Side-chain replacements in an antibody Fv against a bacterial YARHG domain-containing protein

The starting antibody Fv covers a largely helical surface of a bacterial YARHG domain-containing protein. Its heavy-chain loops lie mainly over aromatic, methionine and polar side chains, while its light chain meets a hydrophobic patch bordered by charged residues. All structures and binding outcomes here are computational estimates, and none has been measured.

Target: MKKAAIAALLFLAGATPGLAQSCDEFWYQRNMIYKEAGYCFKTANAIRNFGNAGCKYDDQADVPLSARLRAEIAEIKSLERAMKCAP

Starting Fv, numbered sequentially along each chain: VH: QVQLVQSGAEVKKPGSSVKVSCKASGGSINYYGVSWVRQAPGQGLEYLGWIHPYFDTAKYNEKFKGRVTITADKSTSTAYMELSSLRSEDTAVYYCARLSVFIFFGLISIEYWGQGTMVTVSS VL: DVVMTQSPLSLPVTLGQPASISCRSSQSLVFLLGIILLYWFQQRPGQSPRRLIYKASNLDSGVPDRFSGSGSGTDFTLKISRVEAEDVGVYYCMQGLHGPVTFGQGTKLEIK

The predicted pose of the binder on its target:
Amino acid sequence: MKKAAIAALLFLAGATPGLAQSCDEFWYQRNMIYKEAGYCFKTANAIRNFGNAGCKYDDQADVPLSARLRAEIAEIKSLERAMKCAP
Amino acid sequence: QVQLVQSGAEVKKPGSSVKVSCKASGGSINYYGVSWVRQAPGQGLEYLGWIHPYFDTAKYNEKFKGRVTITADKSTSTAYMELSSLRSEDTAVYYCARLSVFIFFGLISIEYWGQGTMVTVSS
Amino acid sequence: DVVMTQSPLSLPVTLGQPASISCRSSQSLVFLLGIILLYWFQQRPGQSPRRLIYKASNLDSGVPDRFSGSGSGTDFTLKISRVEAEDVGVYYCMQGLHGPVTFGQGTKLEIK
Repeated sequence: MKKAAIAALLFLAGATPGLAQSCDEFWYQRNMIYKEAGYCFKTANAIRNFGNAGCKYDDQADVPLSARLRAEIAEIKSLERAMKCAP
Repeated sequence: QVQLVQSGAEVKKPGSSVKVSCKASGGSINYYGVSWVRQAPGQGLEYLGWIHPYFDTAKYNEKFKGRVTITADKSTSTAYMELSSLRSEDTAVYYCARLSVFIFFGLISIEYWGQGTMVTVSS
Repeated sequence: DVVMTQSPLSLPVTLGQPASISCRSSQSLVFLLGIILLYWFQQRPGQSPRRLIYKASNLDSGVPDRFSGSGSGTDFTLKISRVEAEDVGVYYCMQGLHGPVTFGQGTKLEIK
């Protein structure tokens, strides 16, 4: 999803965004945690949205995350499954 | 530790505008949302709106639509709130607040608050 | 807009005694997977608000464990098991599920 397209969907005339918009926001939120923690993204979409400048960890398992942040990522992934977001 | 530092107090005349800044240090603002909340003297908290710096998009409380503009500058980790057509009832302390990672559909979790900026509107 | 109603609005308490603050929302605050978008803030005199409780019952980092939050749906409670002098201030509930974000009126906690 292009950055501009996601932004446009968030501003629809007071209407609640649809399920596709929710999936994009869930995806953005969990990957923002990884970006902040220094993960080196592998997918083209993540690299386009976050970049890899200054990244430190090639495996998600190696990314230093607090127990709280790990729980938040797990919660977001559960929301993605509940909303039937594309993998 | 994240710290949000706001610009200093302002005294304004009715009909003018004010622009309050909110600079983040000790953490990233580039990937987090920033909310703006105000508090009139002796009153409770009132939500103005928020911006997501990565998406460069803002959402507003409809009560303030047309008078409030919320922006961000990623290069300086600074968010801004501008309120136009000021009235005496706009006299308040204005707070910026960084949102937690739970940001979409109005799912707002305010985590850290700035020190506040007093804006006084009087003749 | 979702209306958040706190009671009491003024809460005088003797040091060392428990305190309880109620917050009611005009709509359910339960999101998918039972996630509750209800938050509690403390504002000490002359200070900015500080988050105490997130998602109804989770204690924020650095908040004393004498604070607790409970509730679901539309009815929520903040409790202080033993009030200390540093607990003086105004307490606000906030809902983050329904736009725009709305706050309760505040509960002023005072030592009598």

Each candidate is made from, and compared with, the best design so far, called the baseline.

The first candidate combines heavy-chain Y to H at position 54 and V to I at position 101. The modelled complex appears more stable than the starting one. H54 keeps the tyrosine's hydrogen bond to target N49 and its packing against Y28, but gives up target K3. V101 rests on target M32 and I33, whereas I101 only grazes Q29. The pose shifts, and neither replacement can be credited alone. Both enter the baseline.

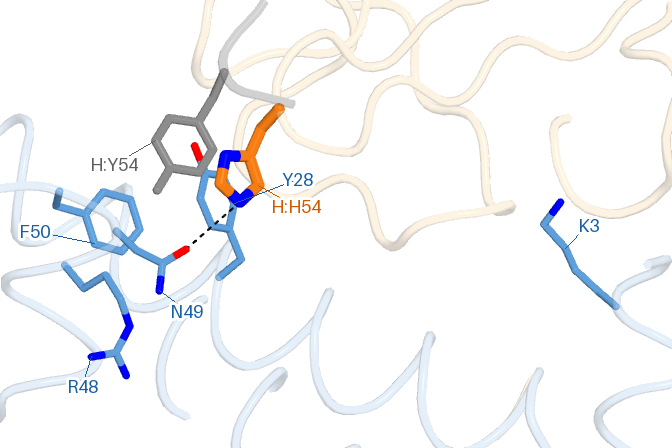
Heavy-chain Y to H at position 54, with the old side chain gray, the new one orange, and target residues including K3, Y28 and N49 blue. The close-ups each come from a single predicted structure, whose polar contacts are dashed; the text counts only contacts that most of the models share.

With light-chain A to G at position 56, the predicted interface is about as good as the baseline's. Neither residue holds a steady contact with the target, which may be why the methyl group matters little. The baseline keeps alanine.

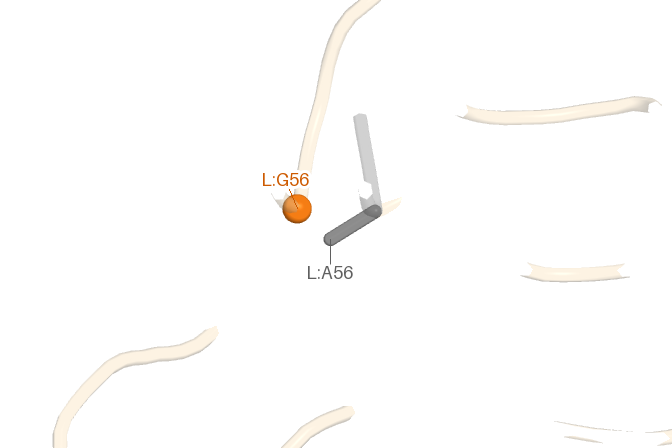
Light-chain A to G at position 56, with no target residue near enough to draw.

Heavy-chain F to L at position 55 and G to R at position 106, together with light-chain L to E at position 97, seem unfavorable to predicted binding. F55 lies against target E25 and Y28, while leucine only brushes E25 in a shifted pose. The other two positions have no steady contact before or after. Loss of the ring is a plausible cause, though not isolated, and all three are dropped.

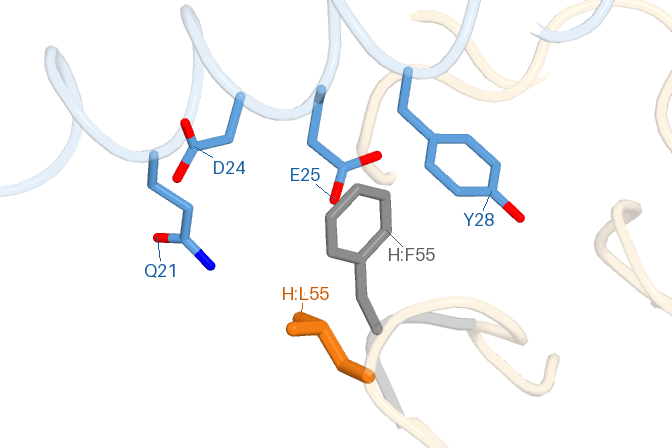
Heavy-chain F to L at position 55, beside target Q21, D24, E25 and Y28.

Introducing light-chain I to H at position 35 lowers predicted affinity. Both residues pack against target E75 and L79, and histidine adds a hydrogen bond to E75 as the pose shifts. A polar ring may suit the leucine surface less well than an aliphatic side chain does, so isoleucine stays.

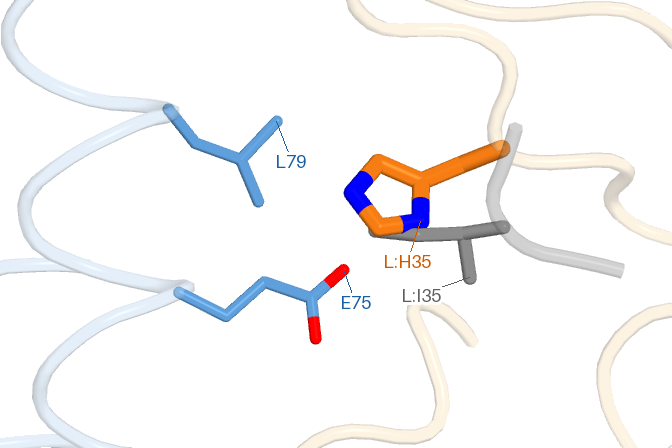
Light-chain I to H at position 35, beside target E75 and L79.

For heavy-chain G to E at position 106, computed affinity shows no clear departure from the baseline. Neither residue engages the target steadily. The pose shifts, bringing heavy-chain F102 against target E25 and Q29 without evident benefit, and the candidate is set aside.

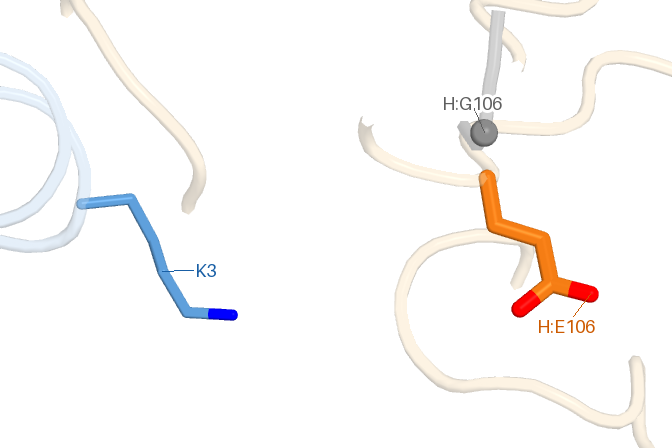
Heavy-chain G to E at position 106, near target K3.

The candidate with heavy-chain S to M at position 100, F to L at position 102 and G to E at position 106 is predicted to bind more strongly than the baseline. Serine has no steady contact, but the longer, flexible methionine reaches target Q29 and M32. F102 only skims target Q29, whereas L102 settles against E25 and F26 in a shifted pose. E106 still has no steady partner. Since it is neutral alone, the new packing probably explains the gain, though the contributions cannot be separated. All three are carried forward.

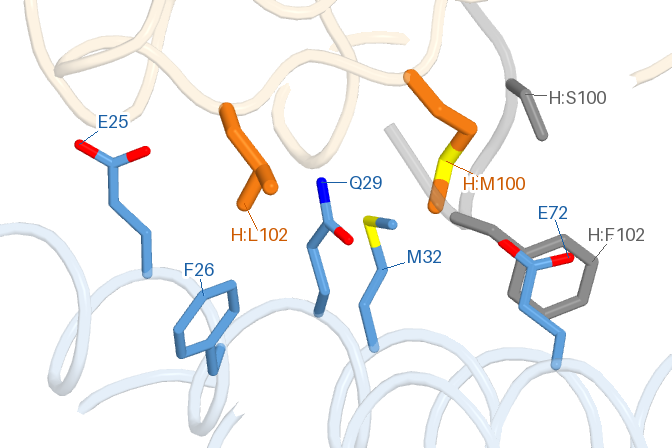
Heavy-chain S to M at position 100 and F to L at position 102 near target E25, F26, Q29 and M32, with the old binder laid onto the new pose.

Carrying light-chain L to N at position 33, the modelled complex appears less stable than the baseline. Leucine covers target S78, L79 and A82, while asparagine instead hydrogen-bonds to the side chain and backbone of S78. Those bonds, which compete with water, probably fail to repay the lost hydrophobic packing. Leucine stays.

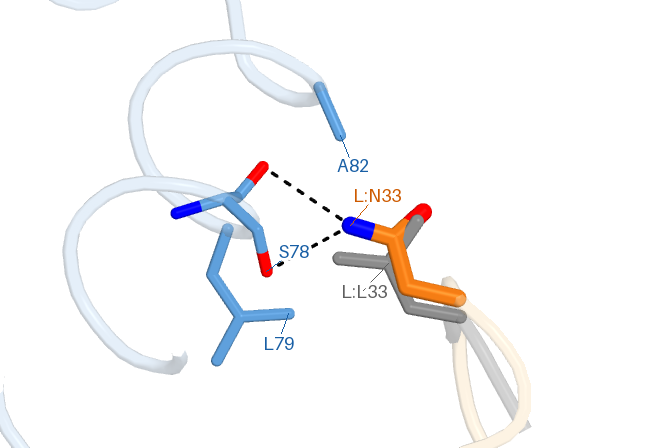
Light-chain L to N at position 33, beside target S78, L79 and A82.

With light-chain L to I at position 32 and L to N at position 33, the predicted interface is far worse than the baseline's. Position 32 keeps target L79 but trades M83 for A82, and N33 again exchanges packing for a hydrogen bond to target S78. The Fv adopts a different pose, suggesting that altering both leucines unsettles this patch. Neither replacement is kept.

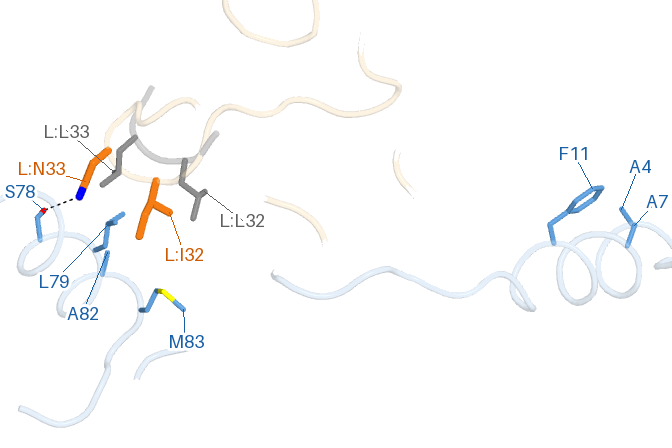
Light-chain L to I at position 32 and L to N at position 33, with target residues including S78, L79, A82 and M83.

Pairing heavy-chain A to T at position 58 with light-chain L to N at position 33 seems unfavorable to computed binding. Position 58 has no steady contact either way, and N33 bonds to target S78 at the expense of packing. The result resembles that of N33 alone, and the baseline stands.

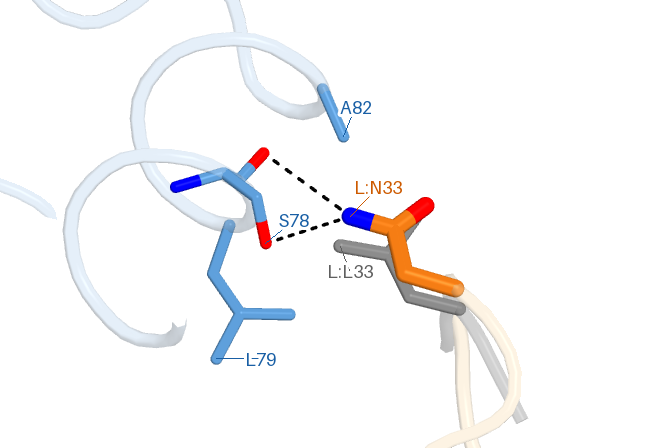
Light-chain L to N at position 33, with target S78, L79 and A82.

Introducing light-chain L to N at position 33 and H to Q at position 98 lowers predicted affinity sharply. N33 again loses the leucine's packing, while position 98 moves from a glancing contact with target K3 to equally faint ones along P17 to A20. The pose shifts and the salt bridge from heavy-chain R98 to target E36 disappears, as does heavy-chain M100's contact with target M32. This wider disturbance may deepen the loss, and the pair is dropped.

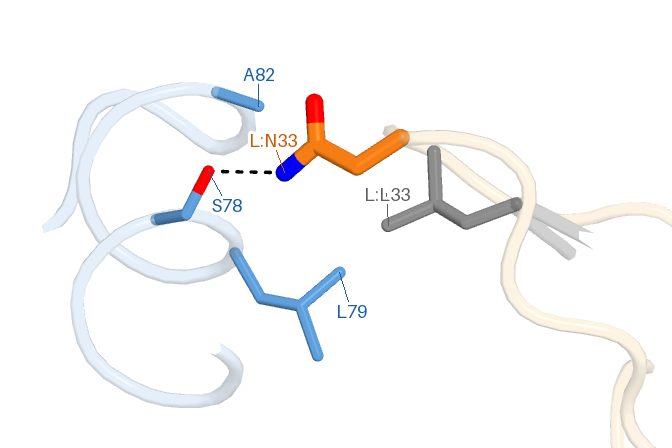
Light-chain L to N at position 33, near target S78, L79 and A82.

For heavy-chain F to M at position 55, computed affinity shows a large decline from the baseline. Methionine holds neither of the ring's contacts with target E25 and Y28, and the pose shifts. This single replacement suggests that the site needs a flat, rigid aromatic surface and that hydrophobicity alone is insufficient. Phenylalanine stays.

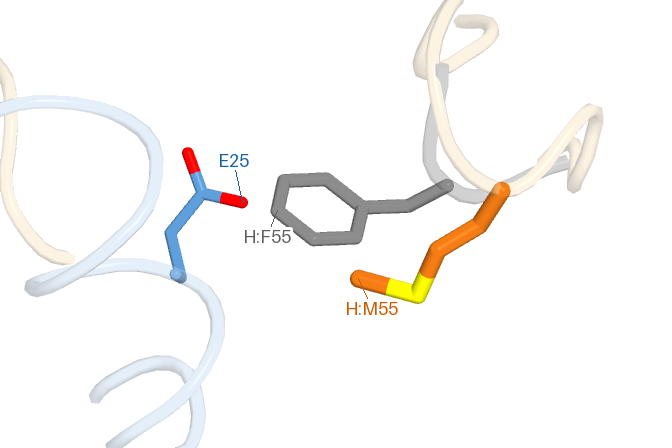
Heavy-chain F to M at position 55 near target E25, with the old binder laid onto the new pose.

The candidate with heavy-chain F to N at both positions 55 and 104 is expected to bind far less strongly than the baseline. N55 loses target E25 and Y28. F104 packs against target G18 and Q21 and makes a backbone hydrogen bond to E25, whereas N104 merely grazes E72 in a different pose. Small amides probably cannot fill the space of the rings, although position 104's share is unclear. Neither is kept.

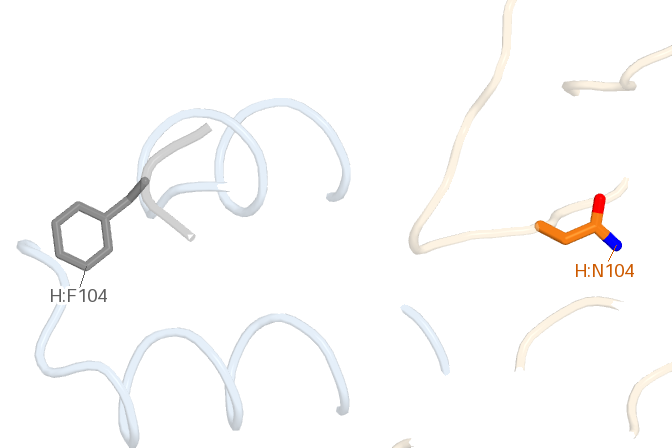
Heavy-chain F to N at position 104, with the old binder laid onto the new pose and no target residue near enough to draw.

Carrying heavy-chain S to T at position 28, the modelled complex appears more stable than the baseline. Neither residue touches the target steadily. Elsewhere, heavy-chain E106 gains a backbone hydrogen bond to target K3, and light-chain L32 loses target M83. The contacts offer no direct explanation. T28 joins the baseline.

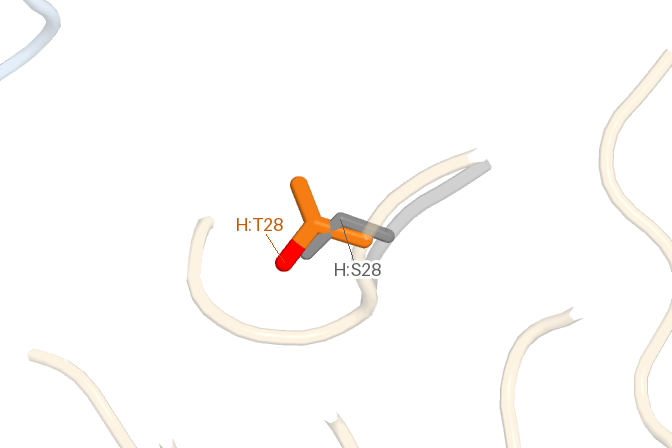
Heavy-chain S to T at position 28, with no target residue near enough to draw.

With heavy-chain H to F at position 54, the predicted interface is far worse than the baseline's. Phenylalanine packs against target W27, Y28 and N49, but cannot form the hydrogen bond to N49 that both histidine and tyrosine make. The pose shifts and heavy-chain F55 loses target Y28, so that bond may help position the loop. Histidine stays.

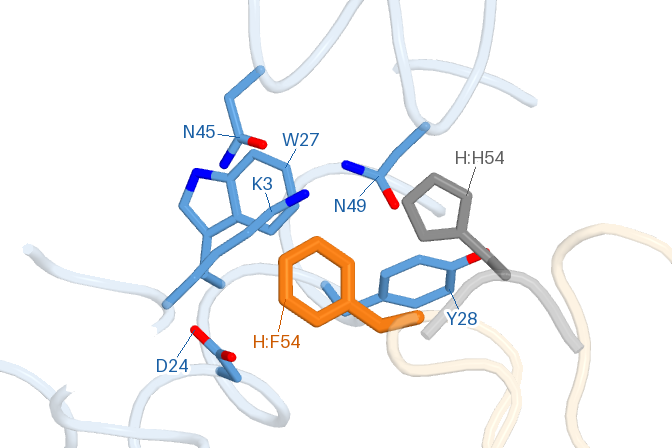
Heavy-chain H to F at position 54 near target W27, Y28 and N49, with the old binder laid onto the new pose.

Heavy-chain L to G at position 99 seems favorable to predicted binding. Neither residue has a steady target contact, but heavy-chain H54 gains a hydrogen bond to target Y28. Glycine may let the loops settle differently, though the contacts do not establish this. It is carried forward.

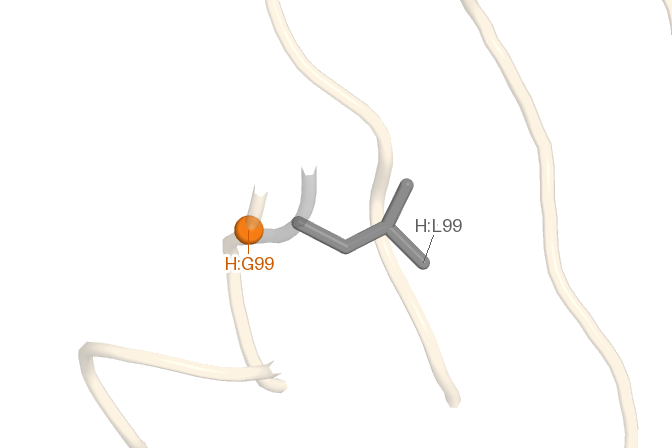
Heavy-chain L to G at position 99, with no target residue near enough to draw.

This candidate is the best overall, with a confidently modelled interface and far better predicted binding than the start. It carries heavy-chain T28, H54, G99, M100, I101, L102 and E106, with the light chain unchanged.

Final Fv: VH: QVQLVQSGAEVKKPGSSVKVSCKASGGTINYYGVSWVRQAPGQGLEYLGWIHPHFDTAKYNEKFKGRVTITADKSTSTAYMELSSLRSEDTAVYYCARGMILIFFELISIEYWGQGTMVTVSS VL: DVVMTQSPLSLPVTLGQPASISCRSSQSLVFLLGIILLYWFQQRPGQSPRRLIYKASNLDSGVPDRFSGSGSGTDFTLKISRVEAEDVGVYYCMQGLHGPVTFGQGTKLEIK

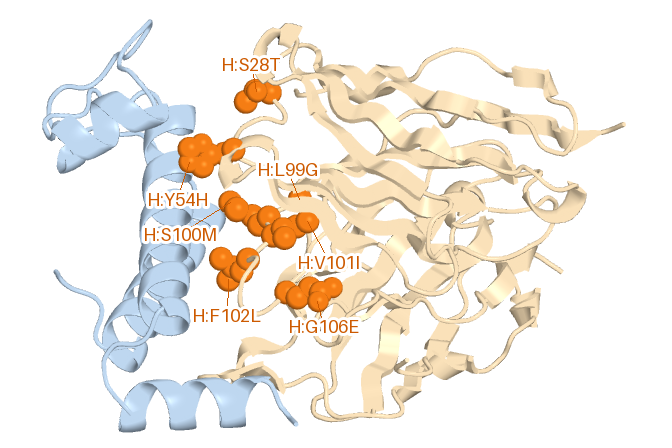
The whole final complex, with the target pale blue, the binder pale orange and side chains that differ from the start as orange spheres.

The predictions favor an aromatic ring at heavy-chain 55 against target E25 and Y28, beside a ring at heavy-chain 54 that can hydrogen-bond to target N49. They favor hydrophobic side chains at heavy-chain 100 and 102, reaching target Q29, M32, E25 and F26, and probably a retained heavy-chain F104. Heavy-chain T28 and G99 appear to help indirectly. Aliphatic residues at light-chain 33 and 35 suit the patch around target L79. Heavy-chain Y31, Y32 and F105 and the salt bridge from light-chain K55 to target E75 also form part of the interface, but are untested. The predictions disfavor removing the ring at heavy-chain 55, losing the polar group at heavy-chain 54, or making the light-chain patch polar, even when that adds hydrogen bonds.